Substitutions in a nanobody against the biotin carrier protein MADF

The starting design was a 125-residue nanobody modelled against the bacterial biotin carrier protein MADF.

Target: MSTEVKSPIPGKIVEILVNVGDQVAEDEEIIVMEAMKMKNPVYSTAAGSVQEIKVKEGEEVNEDQVLVVLG

Starting binder: EVQLLESGGGLVQPGGSLRLSCAASGRTFSIKLMGWFRQAPGKGREFVATIRWNSGKTYYGDSVKGRFTISRDNSKNTAYLQMNSLRAEDTAVYYCAAADRPVSSYNFEERANYWGQGTQVTVSS

The predicted pose of the binder on its target:
Amino acid sequence: MSTEVKSPIPGKIVEILVNVGDQVAEDEEIIVMEAMKMKNPVYSTAAGSVQEIKVKEGEEVNEDQVLVVLG
Amino acid sequence: EVQLLESGGGLVQPGGSLRLSCAASGRTFSIKLMGWFRQAPGKGREFVATIRWNSGKTYYGDSVKGRFTISRDNSKNTAYLQMNSLRAEDTAVYYCAAADRPVSSYNFEERANYWGQGTQVTVSS
């Protein structure tokens, strides 16, 4: 069963804190975004292993865009 | 637990170069970030550079960007800080730090789990 972690807001990806293969816990900070000059953390919605990172630092993303896939 | 062993400090002339090393030992498989902070006498601790261990992505403090380069050798669990074009204001004790959880470069100082004892870098004419 995989879980998609989605962007809660439109904005720019500032930092990606995890790599494919990393174990993450629920509510662990995994990405930092910037919207309207404010840094906004994105938290994992589930525990799991990072299977795929679908974005890059510097990329503009939309609300609900899939950022990370967990397994 | 992780232990950090720092080396490479010393006395250097302005415009010169030094290379710092920070070797990690112990449970090193957990390391996510390594990097350096520095503290000059009477001043607060300043972020210098950090590297994400698995990806190799690097981040630099504004005062050192373009002059310092952080790198790592995964096989030796060692991070390196190449410091070029050194200036008097680079004089400080340099502290290696590491985190064993995902943490942003902005939160690294607060969230670092392991710290070295520090190495003195003195830039003097």

Every structure and outcome here was a computed prediction, not a laboratory measurement. Numbering runs sequentially along each chain, without an antibody scheme.

The binder sat on a largely acidic surface. In CDR2, R52 paired with target E15 and touched I16 and L17, N54 met N19 and D22, K57 paired with E57, and Y59 contacted E15 and E57. In CDR3, P102 lay against target L17, V18 and E28, S105 hydrogen-bonded to E15, and Y106 rested on V14 and K39. Substitutions were always in the binder, each trial building on the best design so far, the parent sequence.

Trial 1. R52->I/S55->K/S104->F altered both loops. R52 had formed a salt bridge with target E15, S55 had grazed N19, and S104 had brushed E15, L17 and V32. The combination was likely a setback. No reliable pose emerged; losing the charge pair was one plausible cause among several.

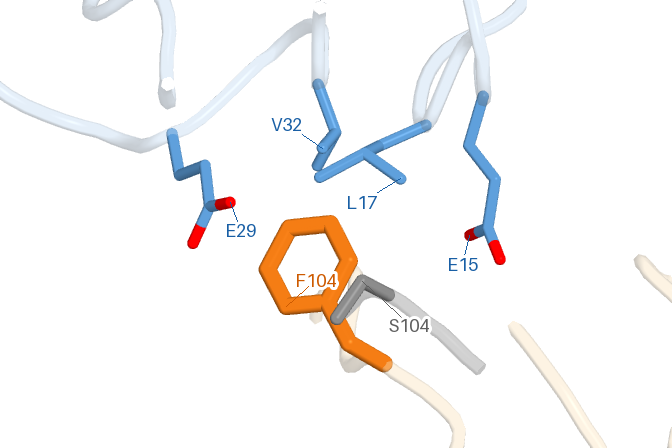
S104->F overlaid on the parent's pose near target E15, L17, E29 and V32, with the old side chain gray, the new one orange and target residues blue. Dashes in these pictures mark polar contacts in a single prediction; only those that persist from model to model count as bonds in the text.

Trial 2. P102->L/S105->R/R111->K changed CDR3, where P102 had touched target L17, V18 and E28, S105 had bonded to E15, and R111 had no lasting partner. With these, the binder was expected to bind more avidly, and it became the parent sequence. L102 packed against V24 and E28, its backbone bonding to E28, while R105 paired with E15 and K111 with E29. Binder S104 and N107 also gained hydrogen bonds to E29, though N54 lost N19 and Y59 its bond to E57. Better charge matching may have helped, but no substitution could be credited alone.

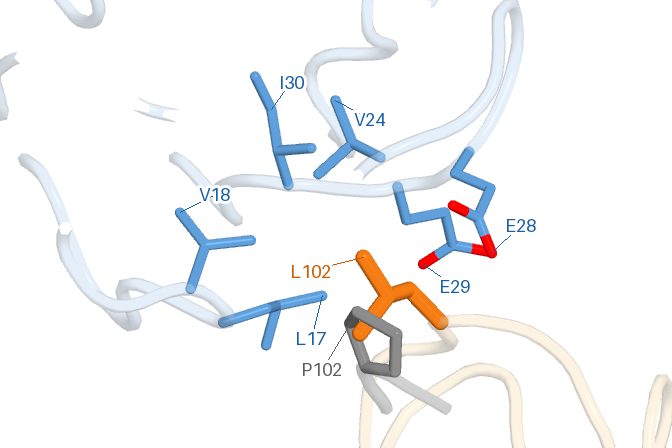
P102->L beside target V24, E28 and E29.

Trial 3. L102->W/R105->Y replaced the leucine lying on target V24 and E28 and the arginine paired with E15. By the model's reckoning, this variant was a stronger binder, and both substitutions were carried forward. W102 spread across L17, V18, D22, V24 and E28, hydrogen-bonded to the Q23 backbone, and used its own backbone to bond with E28 and E29. Y105 only skimmed K39, and binder K111 lost its salt bridge. The indole's broad face and NH donor plausibly outweighed the lost charge pairs.

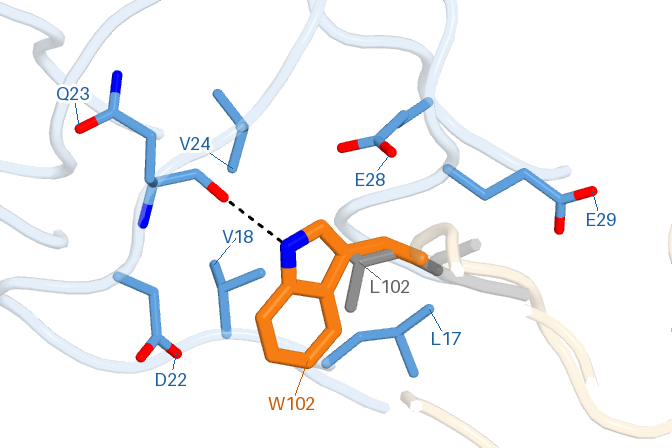
L102->W among target L17, V18, Q23, V24 and E28.

Trial 4. R52->I removed the CDR2 arginine that paired with target E15 and leaned on L17. This substitution greatly weakened predicted binding, leaving no dependable pose. Isoleucine is short and uncharged, so it probably could not replace arginine's hold on the glutamate.

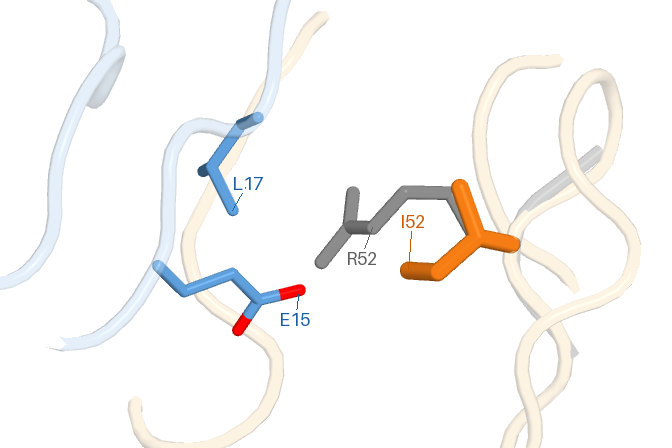
R52->I overlaid on the parent's pose near target E15 and L17.

Trial 5. W102->L/N107->R exchanged the tryptophan covering the target patch around V18 and V24, and the asparagine bonded to E29. The pair was likely a major setback. The binder could not be placed confidently. Less packing surface or a crowded E29 could each have been responsible.

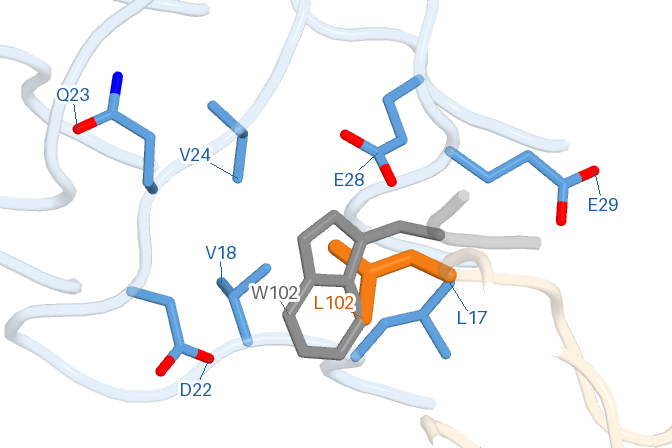
W102->L near target L17, V18, V24 and E28.

Trial 6. W102->L alone changed the residue spanning target L17 to E29. With leucine there, the binder was expected to bind far less avidly, and no convincing pose remained. Leucine had served in trial 2, but alongside R105; with Y105 present, the interface apparently depended on tryptophan's larger surface and hydrogen bond.

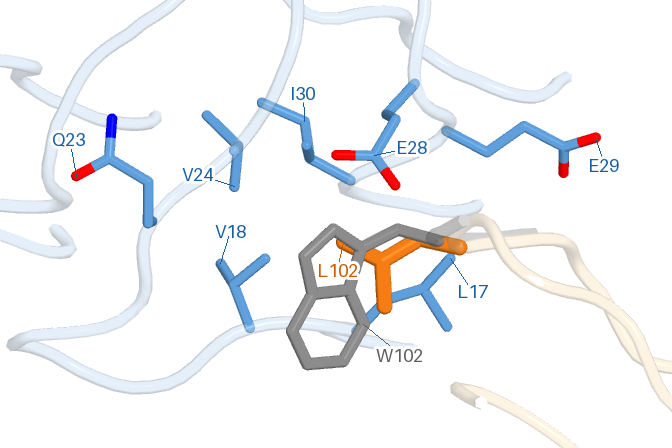
W102->L beside target V18, Q23, V24 and I30.

Trial 7. V103->F enlarged a CDR3 residue resting on target E29. The model rated this variant a much weaker binder than the parent sequence. F103 still touched E29, and binder K111 regained its salt bridge there, but Y106 left target V32. The ring may have displaced the loop, although these modest shifts hardly explained so large a drop.

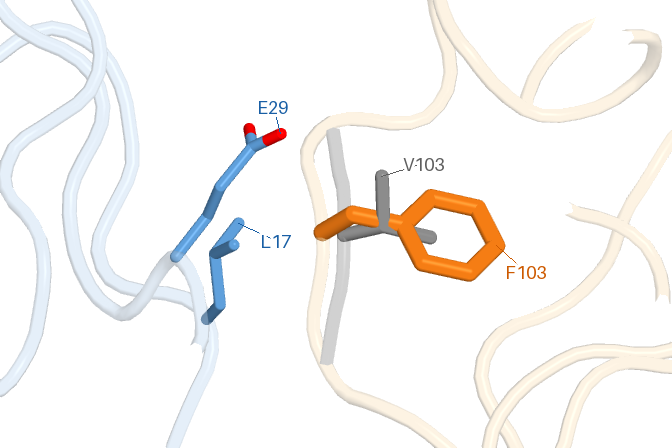
V103->F beside target L17 and E29.

Trial 8. K57->L/W102->H/Y106->T replaced a lysine now just grazing target E15, the tryptophan on the V18 patch, and a tyrosine lying on V32 and K39. Together they sharply weakened predicted binding, and no trustworthy pose was found. Histidine offers a ring NH but much less surface than tryptophan, a possible cause that the other substitutions obscured.

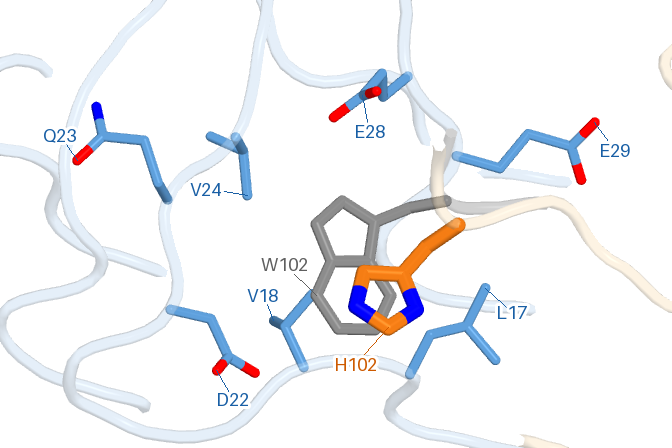
W102->H overlaid on the parent's pose near target L17, V18, V24 and E28.

Trial 9. K57->R swapped cations at a CDR2 position that only brushed target E15. It was likely a wash, so the parent sequence stayed. R57 packed against E15 and formed salt bridges with both E15 and E57. Exposed charge pairs often gain little once displaced water is paid for, which may explain the indifference.

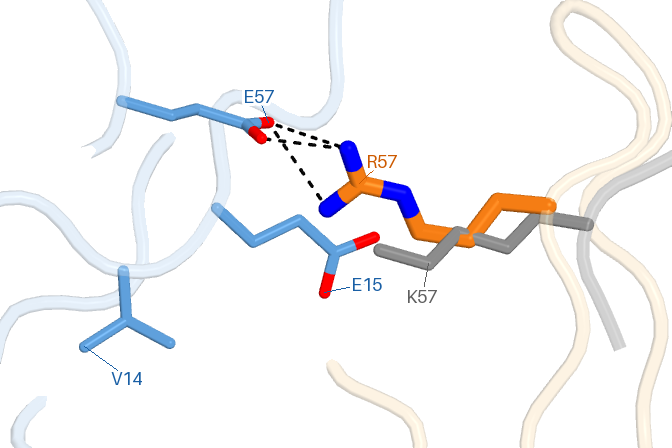
K57->R near target V14, E15 and E57.

Trial 10. N54->G/D100->N/Y106->H involved an asparagine loosely near target L17, N19 and D22, an aspartate grazing E28, and the tyrosine on V32 and K39. With these, the binder was expected to bind much less avidly. It had no settled pose. Glycine might have loosened CDR2, or histidine packed poorly, but the effects could not be separated.

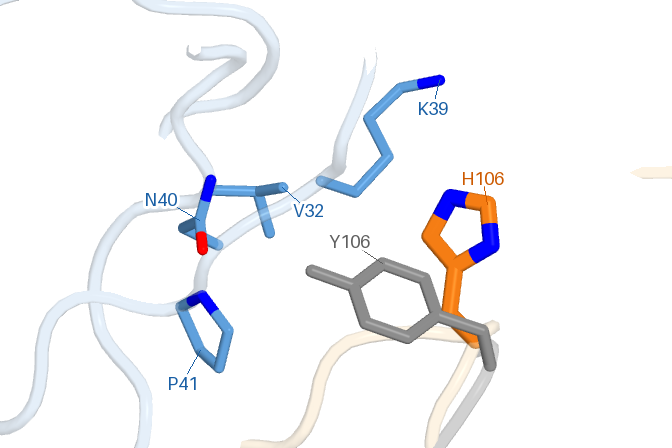
Y106->H near target V32, K39 and P41.

Trial 11. D100->E/Y106->V lengthened the acid near target E28 and shrank the residue on V32 and K39. By the model's reckoning, the variant was about as good a binder as the parent sequence, which was retained. E100 found no steady partner and V106 only skimmed K39, while binder K57 settled against E15 and K111 paired with E29. Those gains may have offset the lost packing; tyrosine at 106 seemed replaceable here.

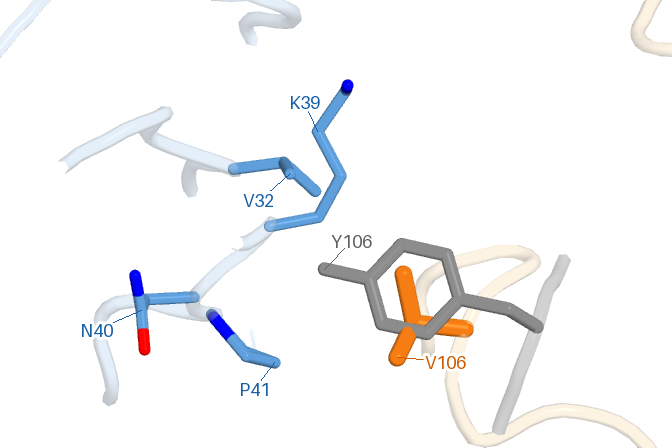
Y106->V near target V32, K39 and P41.

Trial 12. R101->Y/W102->Q changed CDR3 neighbours: R101 had lain against target E28, and W102 across the adjoining patch. The pair severely weakened computed binding, and no credible pose resulted. Glutamine can donate a hydrogen bond but lacks a broad nonpolar face, and losing a positive charge beside E28 may have compounded that.

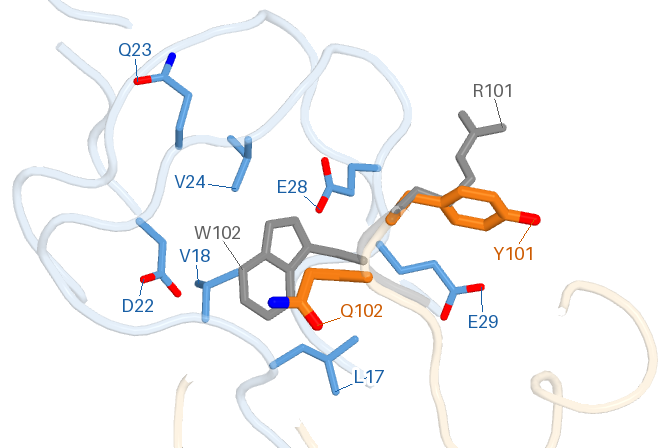
R101->Y/W102->Q near target L17, V18, V24 and E28.

Trial 13. N54->M/Y105->L altered two lightly engaged residues, N54 near target L17, N19 and D22, and Y105 near K39. This was likely a large setback, with no reliable placement of the binder. The sparse original contacts did not explain it, though methionine may have suited the polar surroundings of D22 poorly.

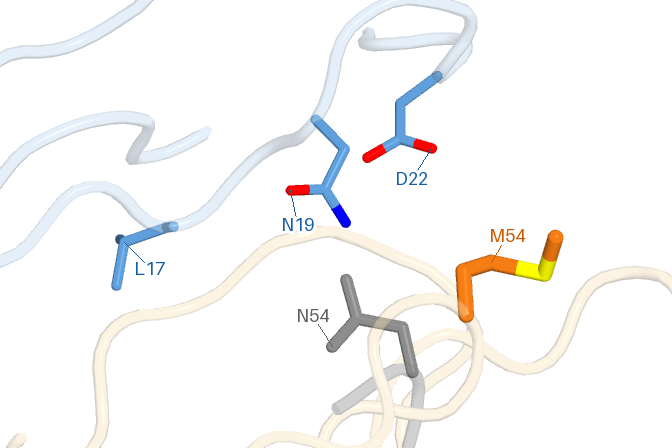
N54->M near target L17, N19 and D22.

Trial 14. Y105->R restored arginine where tyrosine had skimmed target K39. With it, the binder was expected to bind more avidly, and this became the parent sequence. R105 merely grazed E15, but binder K111 recovered its salt bridge with E29. That bridge had also returned in trials 7 and 11 without an overall gain, so general attraction to the acidic surface was perhaps the better explanation.

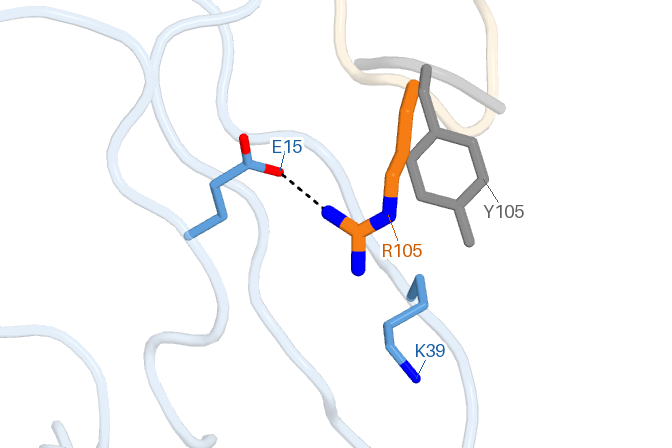
Y105->R near target E15 and K39.

Trial 15. K57->L/W102->L replaced a lysine now paired with target E57 and the tryptophan on the V18 patch. The model judged the variant a far weaker binder and offered no firm pose. This sequence differed from the well-placed trial 2 design only by L57, suggesting that the lysine's charge mattered, at least without tryptophan.

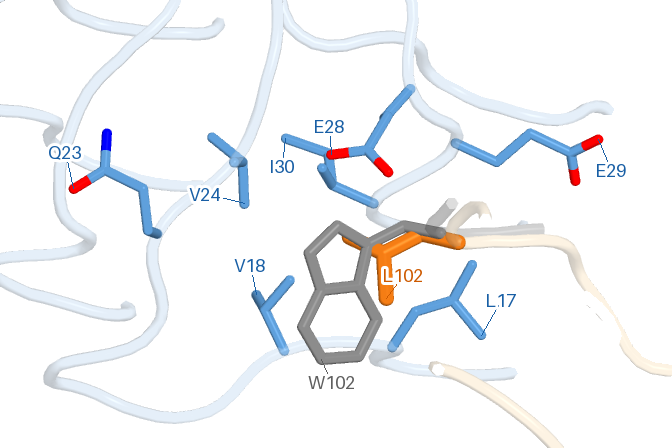
W102->L near target L17, V18, V24 and E28.

Trial 16. R52->K/N54->F changed CDR2, where R52 had held target E15 and L17, and N54 had hydrogen-bonded to D22 and the L17 backbone. The pair greatly weakened predicted binding. K52 kept both contacts and added a bond to the I16 backbone, whereas F54 had no stable partner. Losing asparagine's hydrogen bonds seemed the likelier cause, though lysine was never tested alone.

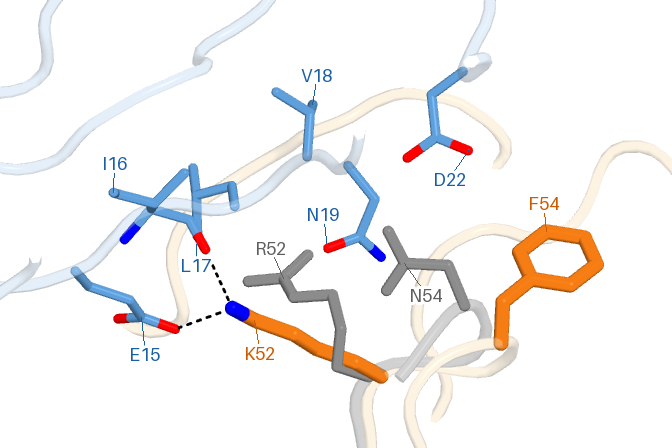
R52->K/N54->F near target E15, I16, L17 and D22.

Trial 17. S104->N/Y106->H replaced a serine bonded to target E29 through both backbone and side chain, and the tyrosine on V32 and K39. The combination was likely a serious setback, yielding no dependable pose. Asparagine may have been too long for serine's bonding geometry, but H106 was equally suspect.

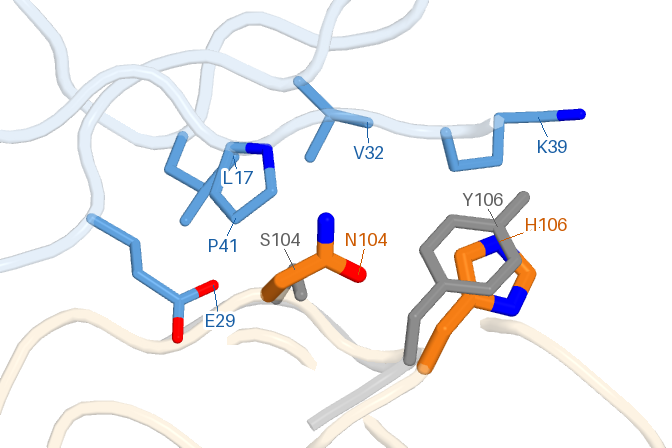
S104->N/Y106->H overlaid on the parent's pose near target E29, V32 and K39.

Trial 18. R52->W/R101->Y/S104->L put bulkier or less polar side chains where the binder had met target E15, E28 and E29, respectively. With these, it was expected to bind far less avidly, and no convincing pose appeared. Removing two cations and a hydroxyl probably left those glutamates poorly partnered.

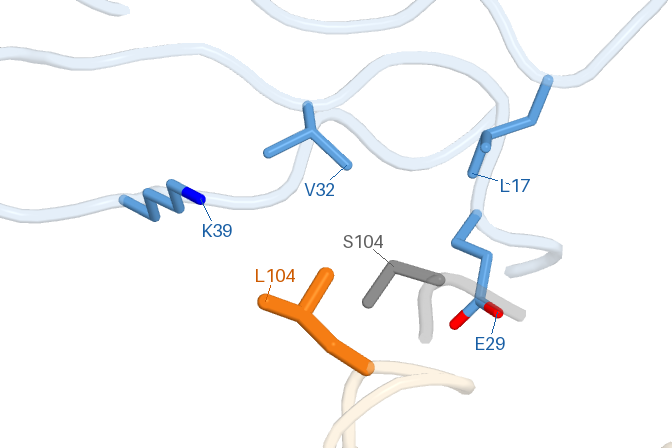
S104->L near target L17, E29, V32 and K39.

Trial 19. R52->L/S104->A removed the arginine paired with target E15 and the serine hydroxyl bonded to E29. By the model's reckoning, this variant was a much weaker binder, without a secure pose. Losing R52 could have sufficed, as in trial 4, so alanine's share remained unknown.

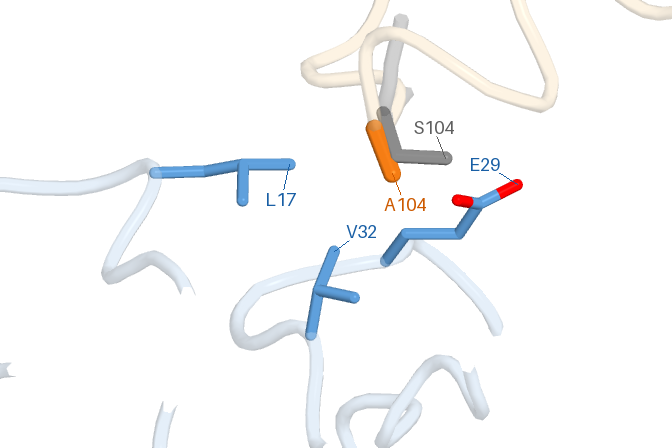
S104->A overlaid on the parent's pose near target L17, E29 and V32.

The best design overall came from trial 14 and carried P102->W/S105->R/R111->K relative to the start. It was predicted to bind far better than the starting design, with moderate confidence in its interface.

Final binder: EVQLLESGGGLVQPGGSLRLSCAASGRTFSIKLMGWFRQAPGKGREFVATIRWNSGKTYYGDSVKGRFTISRDNSKNTAYLQMNSLRAEDTAVYYCAAADRWVSRYNFEEKANYWGQGTQVTVSS

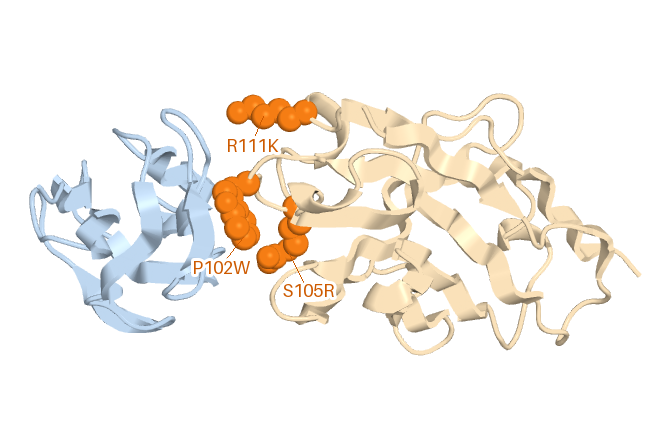
The final complex, with the target pale blue, the binder pale orange and side chains differing from the start as orange spheres.

The predictions favored a large aromatic anchor surrounded by cations and small hydrogen-bond donors. Tryptophan at binder position 102 covered target L17, V18, V24 and E28 and bonded to the Q23 backbone. Binder R52 supplied the charge pair with target E15, and arginine beat tyrosine at 105. Lysine or arginine suited position 57, facing target E57. Binder S104, N107 and K111 converged on target E29, R101 lay against E28, and N54 bonded to D22, although these were never changed singly. Position 106 tolerated valine when paired with E100.

The predictions argued against shrinking W102, putting a nonpolar residue at 52, or enlarging V103 to phenylalanine. Less directly, they discouraged trading the polar side chains at 54, 57 and 104 for hydrophobic ones.